# Mutating a minibinder against a TIGR00725 family protein

The target is a bacterial TIGR00725 family protein.

Target sequence: MKPETSSQRRRVIGVMGGARVSVEVENLAEELGRAIAGSGWVLLSGGRPAGVMQAASRGAAAAGGLVVGILPGRDPDDCAAGVTIAVATGLGDGRNLVNVLSADVVVALPGGAGTMSEVALAVKNRRPLVLLGNDPGPLVAAAEQAGRVRRAATVEQALEHIHELLGQ

Starting binder sequence: GREEAKRLMRPYDGTDDGKMLNAVIIAADAEIEEKEERRAFVERSLSAGMINSNRAELAIMYLLSN

All structures and outcomes here come from computational predictions assessed at the binding interface, not from measurements.

## 1. K19Q and E31Y

The binder mutations K19Q and E31Y together rank far worse than the start, which remains the working design. Originally, K19 forms a salt bridge with target D93 and touches target A113, while E31 pairs with target R148 and rests against target V123 and A142. The variant cannot be placed reliably on the target. Removing both charge pairs is a plausible cause, though neither mutation is tested alone.

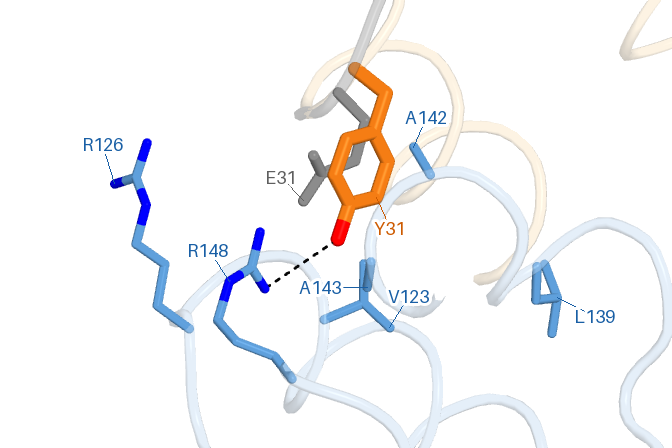
E31Y near target V123, A142 and R148, with the old side chain gray, the new one orange and target residues blue. Dashes in these pictures mark polar contacts in a single prediction; some don't hold up in repeat predictions, and the text doesn't count them.

## 2. A48E

With A48E, the design ranks worse. Both side chains touch target P138 from helix 3, and binder R44 now meets that proline too. No contact is lost, so the cost may lie in placing a negative charge beside a nonpolar ring.

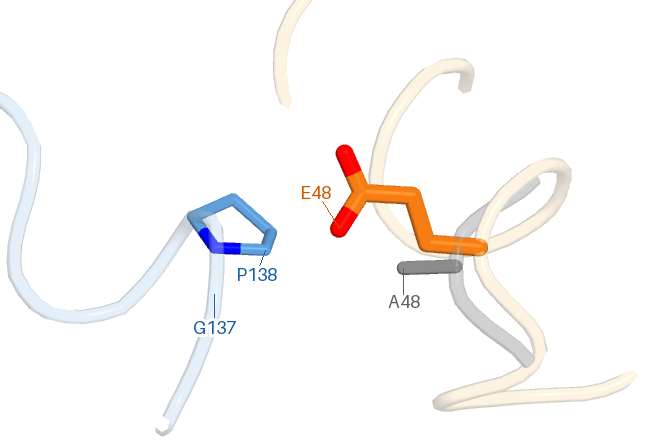
A48E beside target G137 and P138.

## 3. R44Y

The R44Y variant ranks far worse. On helix 3, arginine only grazes target P138, whereas tyrosine lies along target D135 through P138 and hydrogen-bonds to the D135 backbone. However, the binder shifts: its K19 loses the salt bridge to target D93, and its D16 and K19 both leave target A113. New contacts, including a salt bridge from binder D16 to target R20, apparently do not compensate.

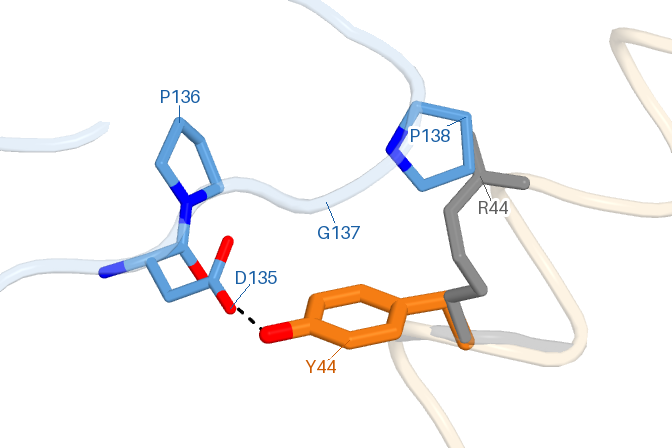
R44Y with target D135 through P138, the old binder overlaid on the new pose.

## 4. A28G and I60L

Combining A28G and I60L gives a variant that ranks better and becomes the working design. Neither position 28 on helix 2 nor position 60 on helix 4 touches the target consistently, before or after. The contacts do not explain the gain, and it cannot be assigned to either mutation.

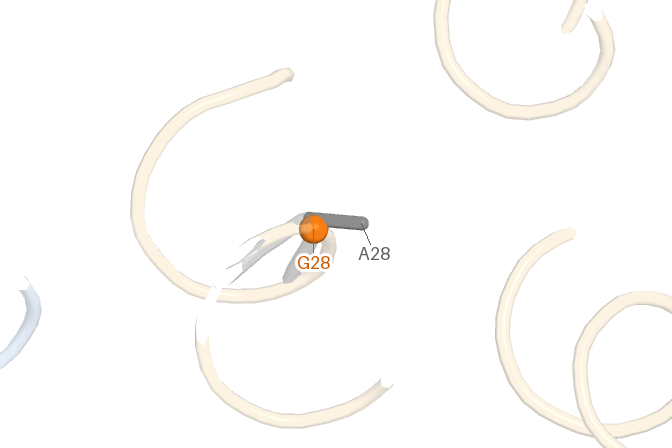
A28G, with no target residue near enough to draw.

## 5. K19F

K19F ranks far worse than the new working design. Phenylalanine still reaches target D93 and A113 from helix 2, but it cannot form lysine's salt bridge. This single mutation suggests that the position needs a positive charge opposite the aspartate, and that filling the space is not enough.

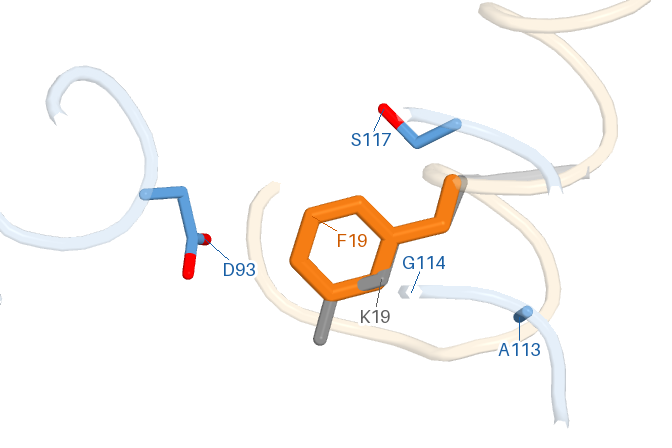
K19F beside target D93 and A113.

## 6. K35S and F41L

Together, K35S and F41L rank far worse. Both lie on helix 3, where position 35 has no lasting target contact with either side chain. F41 covers target P138 and L139, but leucine reaches only P138. Binder A23 also loses target L139, and target P138 loses binder A48 while gaining binder R44. The smaller side chain may cover this nonpolar patch less well, although K35S could contribute.

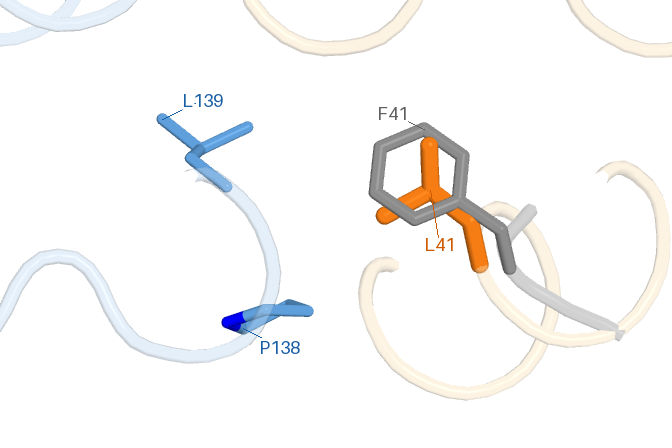
F41L with target P138 and L139.

## 7. A23V

Introducing A23V makes the design rank far worse. In the working design, this helix 2 alanine nestles against target M116 and L139. Valine holds no consistent contact, and the binder sits differently on the target. There is probably too little room here for a branched side chain.

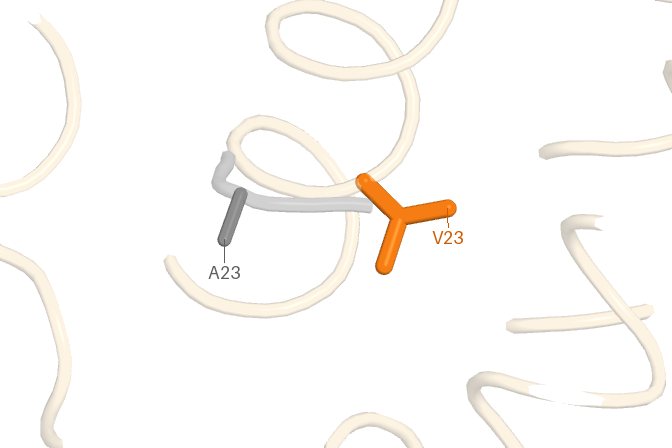
A23V, with the old binder superimposed on the new pose and no target residue close enough to show.

## 8. R44L

The variant carrying R44L ranks far worse. Although arginine only brushes target P138, replacing it with leucine leaves the binder's placement uncertain. So slight a contact does not explain the loss, but both leucine and tyrosine fare badly, suggesting a role for arginine beyond direct packing.

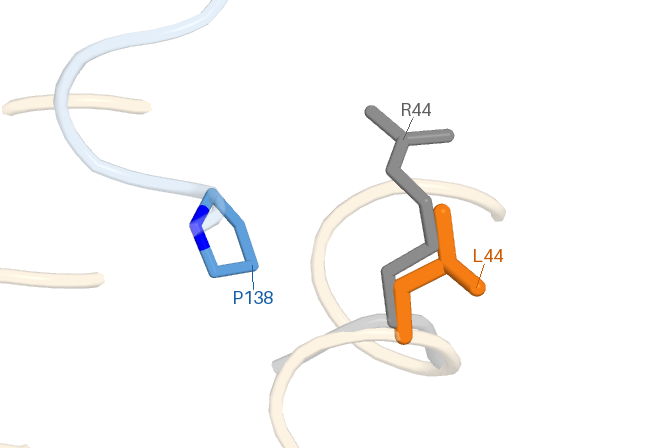
R44L near target P138, the variant overlaid on the earlier design's pose.

## 9. M20Q

M20Q ranks worse. Glutamine keeps methionine's contacts from helix 2 to target A113 and M116, while binder R44 gains target P138 and binder M50 gains target M116. The two side chains are similar in length, so the likely problem is a polar amide lying against nonpolar neighbours.

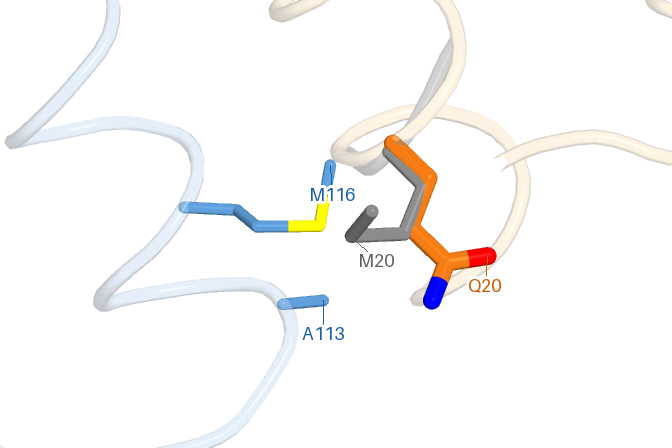
M20Q beside target A113 and M116.

## 10. K19L and S45H

Pairing K19L with S45H yields a variant that ranks far worse. Beforehand, K19 pairs with target D93, and S45 on helix 3 just skims target P138. Afterwards, no dependable arrangement of the complex emerges. Losing the salt bridge fits the other K19 variants, though the bulkier histidine may also matter.

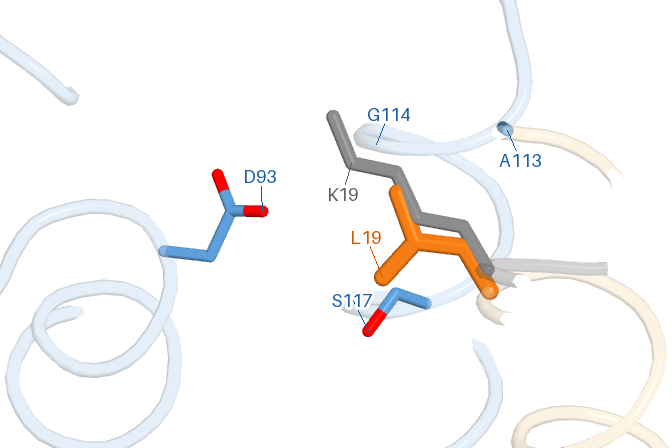
K19L with target D93, A113, G114 and S117.

## 11. A30I

With A30I, the binder ranks far worse. The helix 2 alanine sits against target K124, and with isoleucine the prediction no longer settles on a trustworthy pose. As at binder position 23, a close approach may leave space only for a small residue.

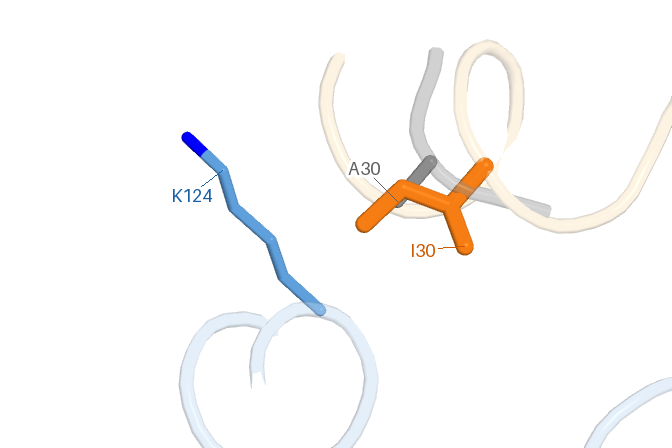
A30I next to target K124.

## 12. M20R and F41L

The M20R and F41L variant ranks far worse. The new arginine still touches target A113 and M116, but brings a charge to that nonpolar surface. Leucine again misses target L139, and binder A48 again loses target P138, while binder R44 and M50 gain contacts. Either mutation could be costly, since both echo earlier losses.

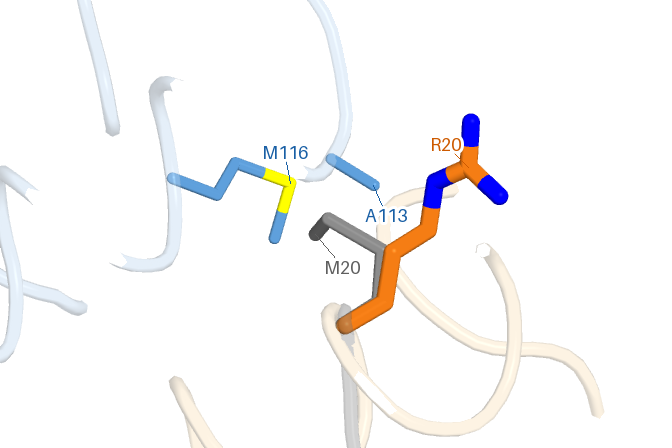
M20R with target A113 and M116.

## 13. F41A and R44E

Made together, F41A and R44E rank far worse. Alanine removes the ring that covers target P138 and L139, and glutamate reverses the charge one helical turn away. The model is too uncertain to show new contacts. Lost packing and the loss of arginine are both plausible causes, and this variant cannot separate them.

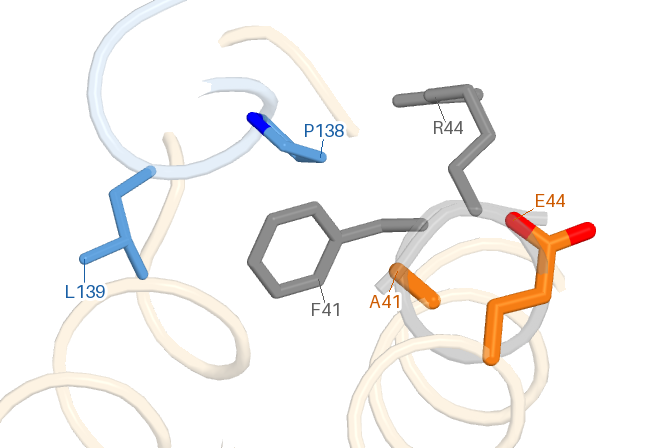
F41A and R44E near target P138 and L139, the variant superimposed on the earlier design's pose.

## 14. A27V

A27V ranks better and joins A28G and I60L in the working design. From helix 2, alanine touches only target L139, whereas valine also reaches target A120 and V123. Elsewhere, binder R44 settles against target P138, and binder E31 loses target A142. Valine's extra methyl groups probably fill spare nonpolar space. Compare A23V: the same substitution one turn away has the opposite result.

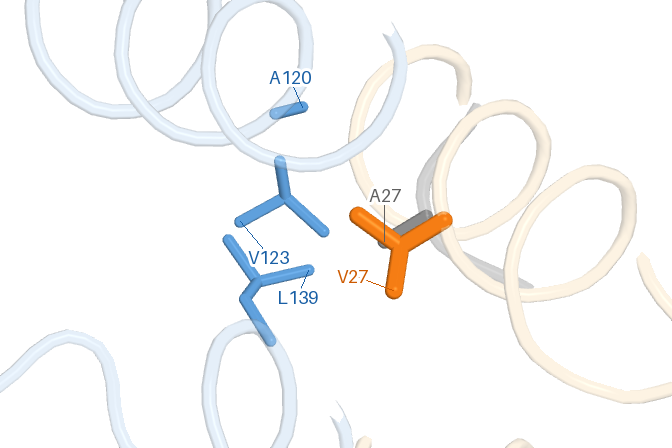
A27V among target A120, V123 and L139.

## 15. A48K and N54D

With A48K and N54D, the ranking is about unchanged, and neither mutation is kept. Lysine maintains alanine's contact with target P138, while position 54 on helix 4 makes no regular contact in either form. Set beside A48E, this suggests that position 48 tolerates length more readily than negative charge, although N54D clouds the comparison.

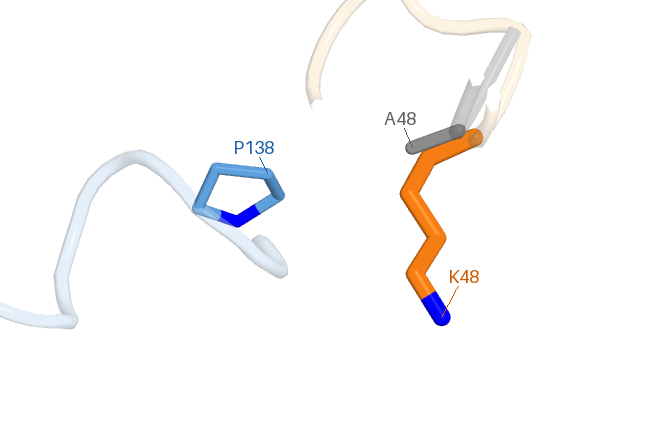
A48K beside target P138.

## 16. M50D

The M50D variant ranks far worse. Methionine reaches from a binder loop to target P138 and L139. Aspartate keeps neither contact, and binder R44 and A48 also lose their hold on the proline. A short, charged side chain seems poorly suited to this hydrophobic cluster.

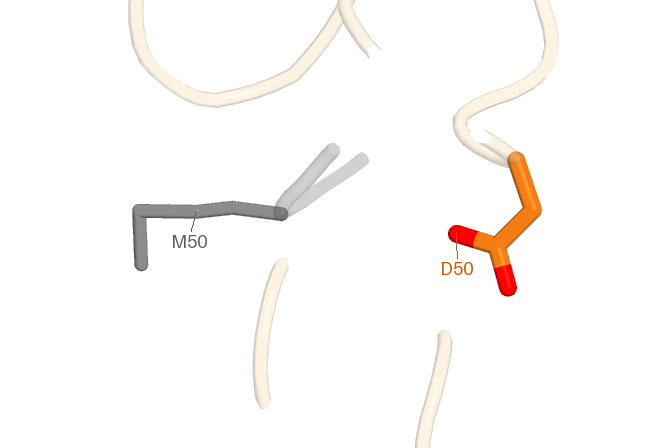
M50D, with the old binder overlaid on the new pose and no target residue within drawing range.

## The final design

The best design overall is variant 14, which carries A27V, A28G and I60L and ranks far better than the start. Its interface is predicted with confidence.

Final binder sequence: GREEAKRLMRPYDGTDDGKMLNAVIIVGDAEIEEKEERRAFVERSLSAGMINSNRAELALMYLLSN

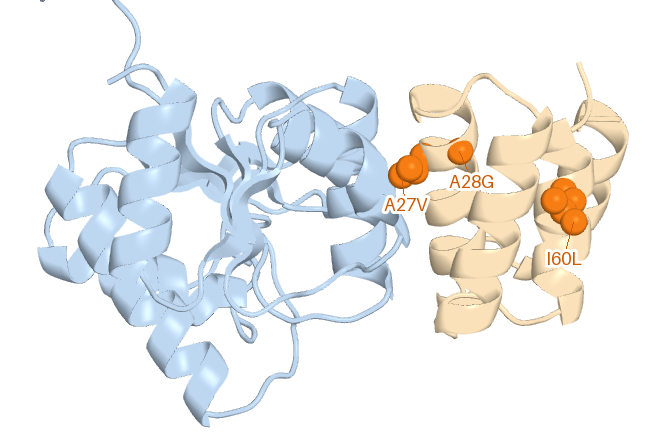
The whole final complex, with the target pale blue, the binder pale orange and the A27V, A28G and I60L changes as orange spheres.

## What this target wants from a binder

The predictions favor a mostly nonpolar contact surface flanked by salt bridges. On binder helix 2, these join K19 to target D93 and E31 to target R148. The case for lysine is stronger, because E31 is only ever mutated alongside it.

Between those charges, the favored binder has a hydrophobic M20 against target A113 and M116, small alanines at positions 23 and 30, and a valine at 27 to meet target A120, V123 and L139. Binder D16 and I26 also make contacts but are untested. Target P138 and L139 appear best covered by the binder's aromatic F41 and nonpolar M50, with R44 and A48 alongside the proline. A28G and I60L are favored as a pair, for reasons the contacts do not reveal.

The predictions argue against removing the binder's charge at 19, enlarging 23 or 30, putting polar or charged groups at 20 or 50, replacing R44, or making 48 acidic. Shrinking F41 also looks unfavorable, though it is only tried with other mutations. Added bulk is favored where it appears to fill nonpolar space while preserving the pose and its salt bridges.